# Single replacements in a minibinder against a Streptomyces I36 peptidase inhibitor

The target is a Streptomyces protein of peptidase inhibitor family I36, or possibly one domain of it.

Target sequence: MKFTKSTKPGKPGTGKARLRPLAAALLTLSATAALTATGAGTAAADVNQCPPGEFCLWEHSSFTGRFAYSSEPQANVGDHMNDRLTSYWNRTNNWISLYDDSNFSGCLISISPGSRISAIPSWANDLTTSFRPGNFCRWTG

The starting binder has 89 residues: DKEINAAIKAAIKEMFAELEDEEEVDLEKFFLDNLGKMKEKFRAAFGGRKDKVRKAMKMLLKKFRRVMKKFEKSGSIDMDAFEEAFMAQ

Modelled complex:
């Protein structure tokens, strides 16, 4: 059996051709934007803890567990949140792309503006190590 | 880890076996569509050990990225050539 890889620009419904080899992106990665994390003392999480304009991520399904947020590129979400993202709320006006490795390597899924989910698809669960604004991944949520 | 590499090889081999009826596929879509199945194979192989399953998934994704980058310019790839390149990573 033989197959030919078909080059497909973008994702379902995209009208945007995105060029990932952006040399300028390397220069912007020098930013030290911090992922804001709270070591919530209570076990119960409230989706309202997610500030407007932020991308918010939780360790467990249904917006529970460790909590963090940022609207800035996060080249590494840090040991506190690494490989733990299970639920999210994108309160930004931008797409947010999630990656399985640091420095925006290994696109998992791009999250549409405003979307919120209590459990990320199982194949992407507990794998996120970096994220940034932009619609760069083949799968969208 | 030898156990993880063995599980990855087994999962990839099973994935390609499912392609016998396809002459042309979007390789990236096919791979991503099968990630869920591969994760379940790792869960079975490691008894639900989340740390090993996670490591296996991250290694699998990294190997796939390297092979896709190697052949991105070609626009097409023979399935045997892909499997050989994947196993060499």
């Amino acid at each position: 059996m033989k197959f030919t890889k078909s080059t497909k620009p973008g994702k379902p419904g995209t009208g945007k051709a995105r060029l990932r080899p952006l040399a300028a992106a390397l220069l912007t990665l020098s930013a030290t934007a911090a992922l804001t994390a709270t070591g919530a003392g209570t076990a119960a999480a409230d989706v309202n803890q997610c500030p407007p304009g932020e991308f918010c991520l939780w360790e467990h399904s249904s917006f529970t567990g460790r909590f963090a947020y940022s609207s800035e590129p996060q080249a590494n979400v840090g040991d506190h949140m690494n490989d733990r993202l299970t639920s999210y709320w994108n309160r930004t006006n931008n797409w947010i792309s999630l990656y399985d490795d640091s420095n925006f390597s290994g696109c998992l899924i791009s999250i549409s503006p405003g979307s919120r989910i209590s459990a990320i698809p199982s194949w992407a669960n507990d794998l996120t190590t970096s994220f940034r604004p932009g619609n760069f991944c083949r799968w969208t949520g | 880890d030898k156990e993880i590499n063995a599980a990855i090889k087994a999962a990839i081999k099973e994935m390609f076996a499912e392609l016998e009826d396809e002459e042309e596929v979007d390789l990236e879509k096919f791979f991503l569509d099968n990630l869920g199945k591969m994760k379940e194979k790792f869960r079975a192989a490691f008894g639900g050990r989340k740390d090993k399953v996670r490591k296996a998934m991250k290694m699998l994704l990294k190997k796939f990225r390297r092979v896709m980058k190697k052949f991105e310019k070609s626009g097409s790839i023979d399935m045997d050539a892909f499997e050989e390149a994947f196993m060499a990573q």

The site lies mostly on target loops. It offers hydrophobic side chains at F3, W123, L127 and W139, acidic ones at D83 and D100, and a positive charge at R138. Every structure and effect on binding here comes from computation, not experiment. Each variant makes one replacement in the running best, initially the starting binder.

## G75Y

Binder G75 sits in a loop and has no lasting contact with the target. Against the running best, G75Y is predicted to leave a far poorer binder. The variant has no reliably modelled position on the target. The loop may need glycine's flexibility or lack room for a ring.

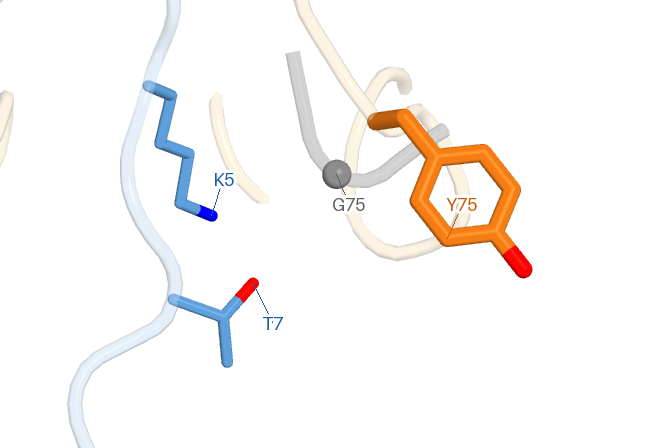
G75Y overlaid on the earlier pose near target K5 and T7, with the old side chain gray, the new one orange and target residues blue. Each close-up shows one of several predicted models, with close polar atoms joined by dashes; a bond that most other predictions lack is treated as absent in the text.

## M79R

Binder M79, in helix 4, rests against target F3. If we introduce M79R, we expect tighter binding. R79 touches target M1 as well as F3, and the binder shifts. Binder L61 meets target W123, binder F64 meets target W139, and binder R65 hydrogen-bonds to the backbone of target G106, while binder F82 leaves F3. Arginine's long aliphatic stem probably stands in for methionine, and the gain may come from the wider rearrangement. M79R is carried forward.

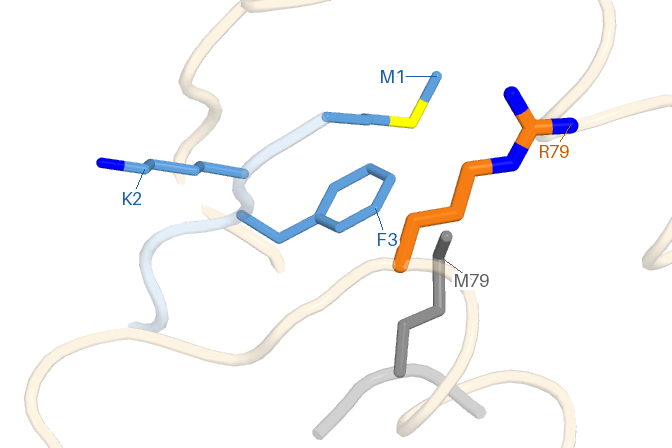
M79R beside target M1, K2 and F3.

## E72A

Binder loop residue E72 only grazes target K5. With E72A on the binder, predicted affinity decreases relative to the running best. A72 has no regular partner. The binder moves, gaining contacts with target R138, but its L32 leaves target W123 and its F31 and L35 leave target W139. The new contacts apparently do not repay the lost tryptophan packing.

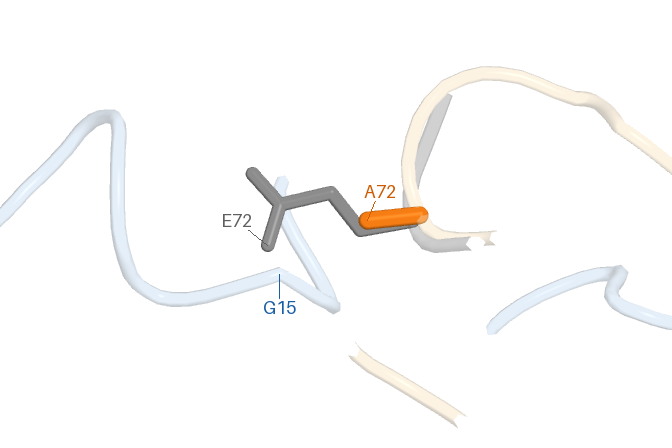
E72A near target G15, with the old binder overlaid on the new pose.

## E28Q

Binder E28, in helix 2, touches target S6 and forms a salt bridge with target R138. The E28Q variant is compared with the running best, and its predicted binding is far worse. No dependable complex emerges. Glutamine has nearly the same shape without the charge, which suggests that the salt bridge matters.

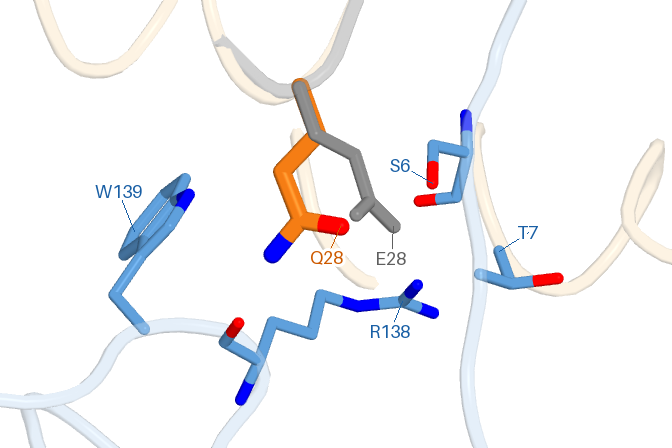
E28Q overlaid on the earlier pose near target S6, T7, R138 and W139.

## K39I

Binder K39, in helix 2, hydrogen-bonds to the backbone of target S122 and N125. K39I makes predicted binding much weaker. The binder's placement becomes uncertain, plausibly because a short, nonpolar side chain cannot donate hydrogen bonds to backbone carbonyls.

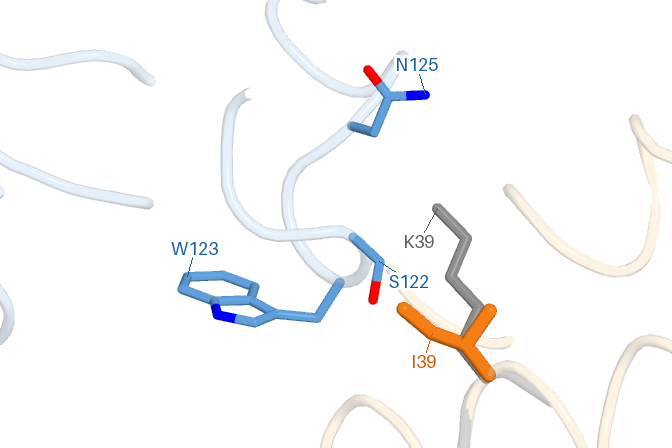
K39I overlaid on the earlier pose near target S122, W123 and N125.

## E23K

Binder loop residue E23 brushes target M1 and K2. Against the running best, E23K is predicted to give a much poorer binder. K23 finds no lasting partner, and the pose changes. Binder L35, R65 and M68 lose their respective contacts with target W139, the G106 backbone and R138. Repulsion from the target's lysine-rich N-terminal stretch is possible, though the local contacts alone do not explain so large a loss.

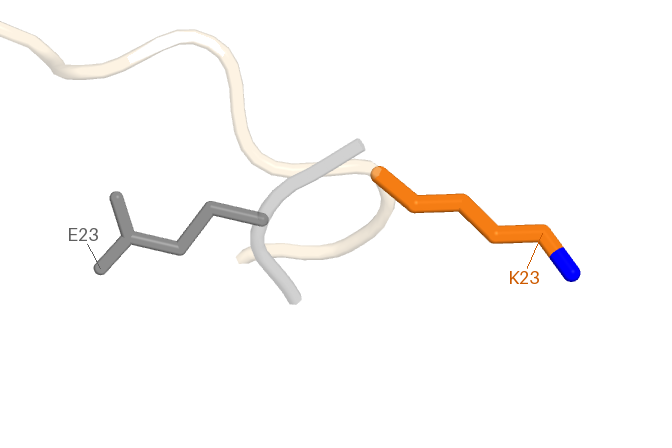
E23K, with no target residue near enough to draw.

## L32V

Binder L32, in helix 2, lies against target W123 and W139. If we introduce L32V, we expect looser binding. V32 keeps only W139. Binder E28 gains contact with that ring, but binder F31 and L35 lose it, and binder M68 leaves target R138. Valine seems too short to span the tryptophans.

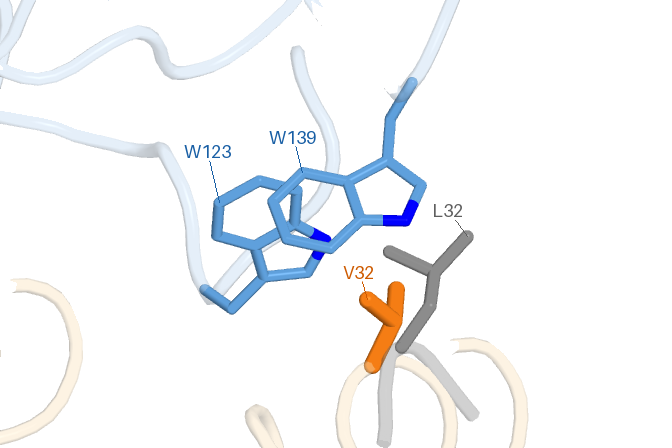
L32V beside target W123 and W139.

## F71W

Binder F71, in helix 3, makes no consistent target contact. With F71W on the binder, computed affinity falls far below that of the running best. No trustworthy pose results, and the contacts offer no explanation. The larger ring might disturb the binder's own packing.

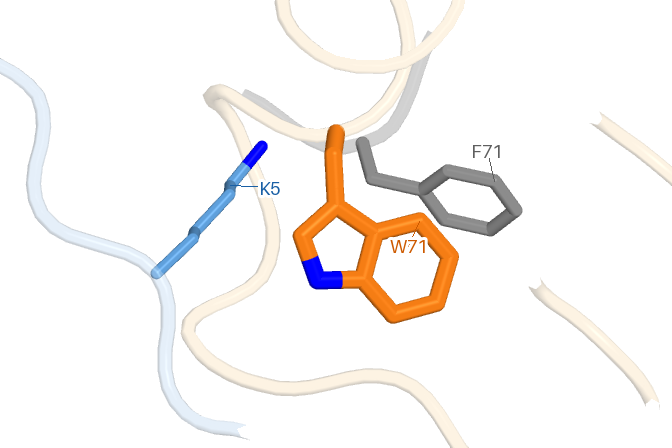
F71W overlaid on the earlier pose near target K5.

## I77E

Binder loop residue I77 shares a backbone-to-backbone hydrogen bond with target F3. Set against the running best, the I77E variant's modelled binding is judged far worse. The pose shifts, E77 pairs with the backbone of target T4, and binder V25 pairs with that of F3. Binder E24 also meets T4, and binder D26 forms a salt bridge with target R138. However, binder L32 leaves target W123, and binder F31 and L35 leave target W139. The added charge may favor an arrangement that sacrifices this packing.

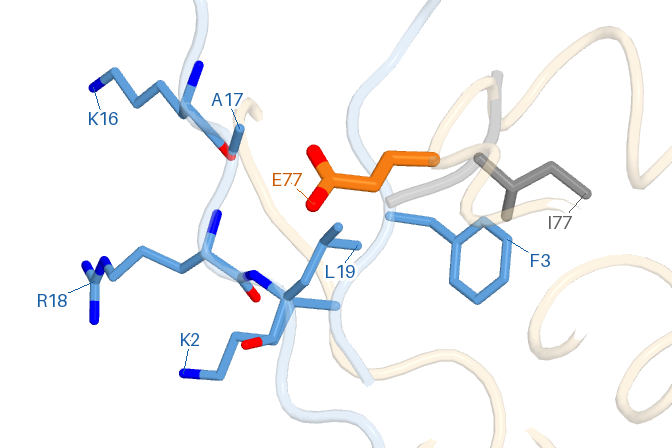
I77E near target K2, F3 and K16 to L19, with the old binder overlaid on the new pose.

## F16L

Binder F16, in helix 1, contacts target F3. F16L makes modelled binding much weaker. L16 still reaches F3, but the binder moves. Its D26 and K58 gain polar contacts, while its F31 and L35 leave target W139 and its R54 leaves target L127. The aromatic ring may help set the binder's overall orientation.

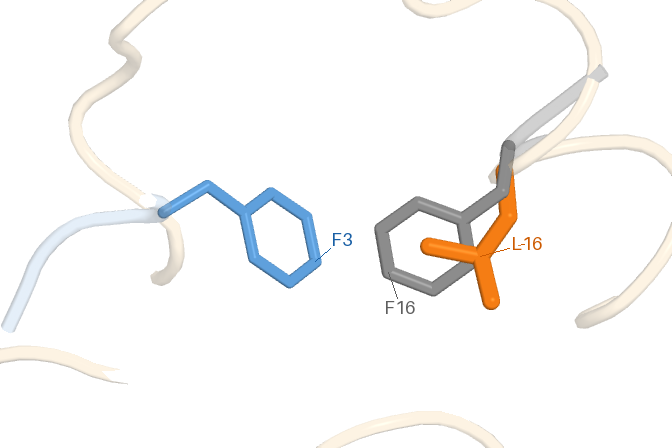
F16L beside target F3, with the old binder overlaid on the new pose.

## K58R

Binder K58, in helix 3, forms a salt bridge with target D83, hydrogen-bonds to the backbone of target D100, and lies against D100 and target L127. If we introduce K58R, the prediction is far looser binding. R58 keeps the polar contacts and adds hydrogen bonds to target T129 and the L127 backbone, but loses its packing against L127. Binder E28 gains a hydrogen bond to target W139, while binder L35 leaves W139 and binder M68 leaves target R138. The bulkier guanidinium group may cost more in fit than it adds in hydrogen bonding.

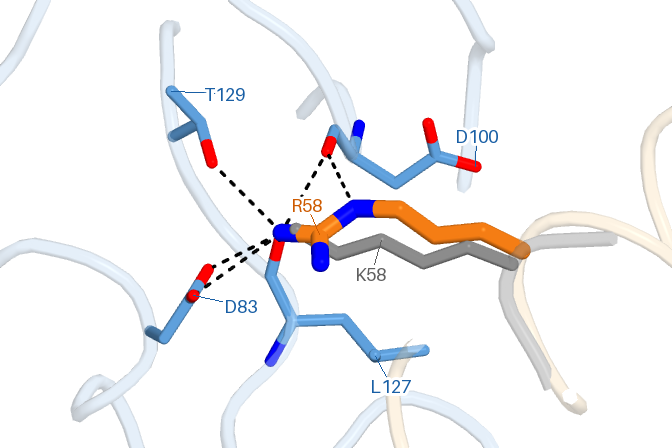
K58R among target D83, D100, L127 and T129.

## G36D

Binder G36, in helix 2, lightly touches target S122 and W123. With G36D on the binder, predicted affinity increases relative to the running best. D36 rests against W123 and hydrogen-bonds to its backbone, although binder K39 loses its bond to target N125. The carboxylate probably accepts a bond from an exposed backbone amide in this short target helix, which glycine has no side chain to reach. G36D is carried forward with M79R.

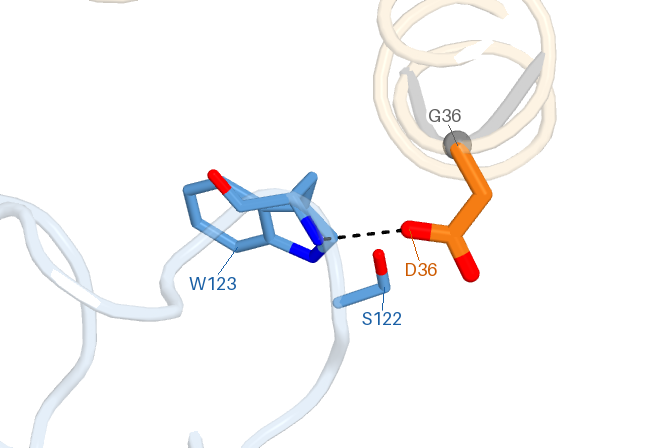
G36D beside target S122 and W123, with the old binder overlaid on the new pose.

## L27I

Binder L27, in helix 2, has no persistent target contact in the running best. The L27I variant is weighed against that design, and its predicted binding is better. I27 reaches target M1, while binder F31 loses contact with target W139. Isoleucine's different branching may present a better hydrophobic surface to the methionine. L27I joins the running best.

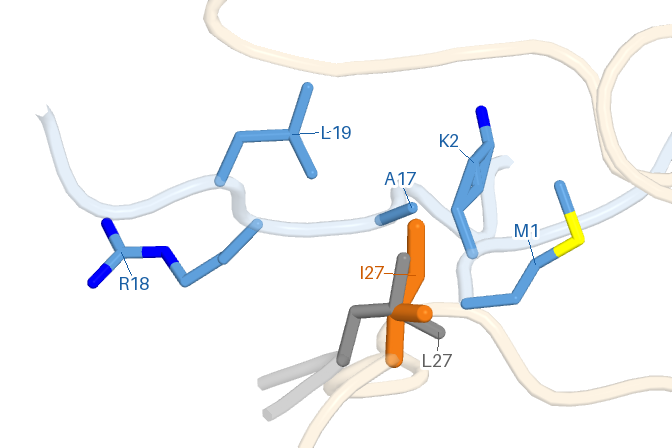
L27I near target M1, K2, A17, R18 and L19.

## K58H

Binder K58 still holds its salt bridge to target D83 and its contacts with target D100 and L127. K58H makes computed binding far weaker. The model cannot place the binder with confidence. Histidine is shorter and mostly neutral, and since arginine also fares poorly, the site seems to need both lysine's charge and its slender reach.

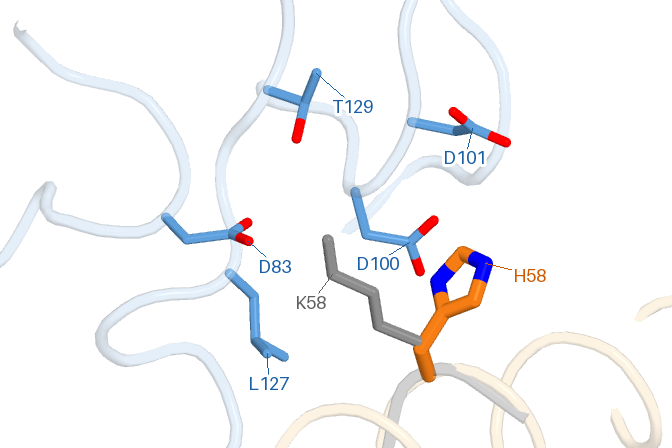
K58H overlaid on the earlier pose near target D83, D100, D101, L127 and T129.

## I77Q

Binder I77 now only skims target M1, K2 and F3. Against the running best, I77Q is predicted to leave binding about unchanged. Q77 makes a backbone-to-backbone hydrogen bond with target T4. In the shifted pose, binder F31, F71 and E72 meet target W139, F3 and M1, respectively. E77 makes the same backbone bond, so its penalty may stem from charge, though the two variants have different parents. I77Q is not carried forward.

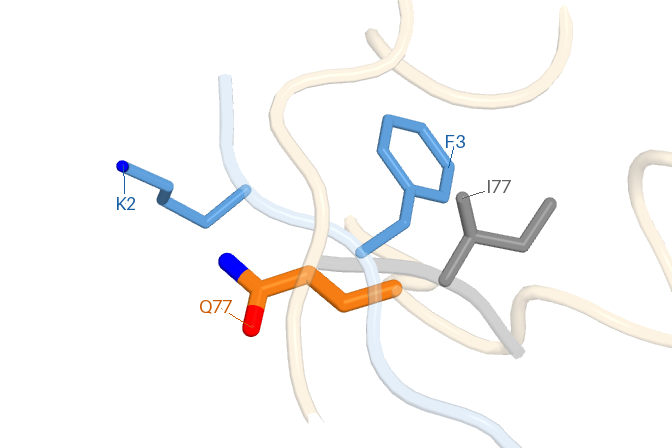
I77Q near target K2 and F3, with the old binder overlaid on the new pose.

## L32N

Binder L32 still spans target W123 and W139. If we introduce L32N, we expect much looser binding. The variant has no convincing bound arrangement. A small polar amide probably suits these rings even less than valine, which at least remains hydrophobic.

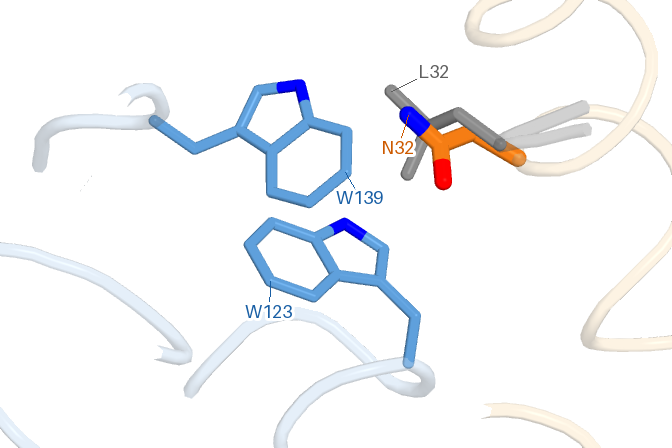
L32N with target W123 and W139.

## The design with L27I, G36D and M79R

The overall best carries L27I, G36D and M79R. It is predicted to bind far better than the start, and its interface is modelled with confidence.

Final sequence: DKEINAAIKAAIKEMFAELEDEEEVDIEKFFLDNLDKMKEKFRAAFGGRKDKVRKAMKMLLKKFRRVMKKFEKSGSIDRDAFEEAFMAQ

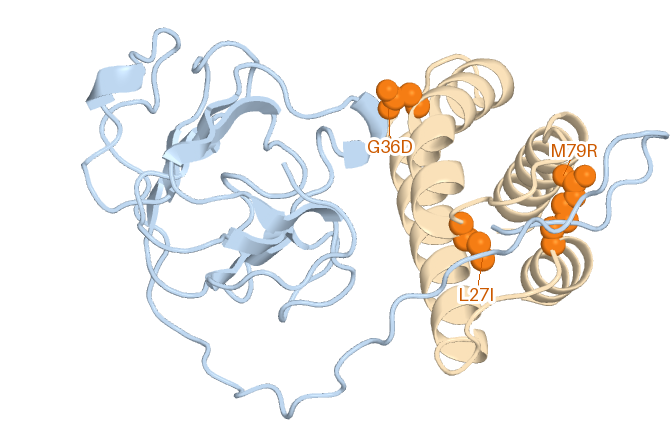
The final complex, with the target pale blue, the binder pale orange and the side chains from L27I, G36D and M79R as orange spheres.

## What this target wants from a binder

The predictions favor hydrophobic cover for target W123 and W139, supplied by binder L32 and L35 with M57, L61 and F64. Every poorer variant that retains a pose loses the contact between binder L35 and target W139, whereas binder F31's contact with that ring appears dispensable.

Around this patch, they favor specific polar side chains on the binder: glutamate at 28 for target R20 and R138, aspartate at 36 and lysine at 39 for the target backbone at W123 and S122, and lysine at 58 for target D83 and D100. Binder R54 and R65 also pair with those acids. Target M1 and F3 are met by binder V25, a branched hydrophobic residue at 27 and a long arginine at 79.

The predictions disfavor shortening binder L32, removing the charge of E28 or K39, exchanging K58 even for arginine, and placing glutamate at 77, where glutamine is tolerated. They also favor keeping binder F16, E23, F71, E72 and G75, since little direct contact with the target does not make a position safe to replace.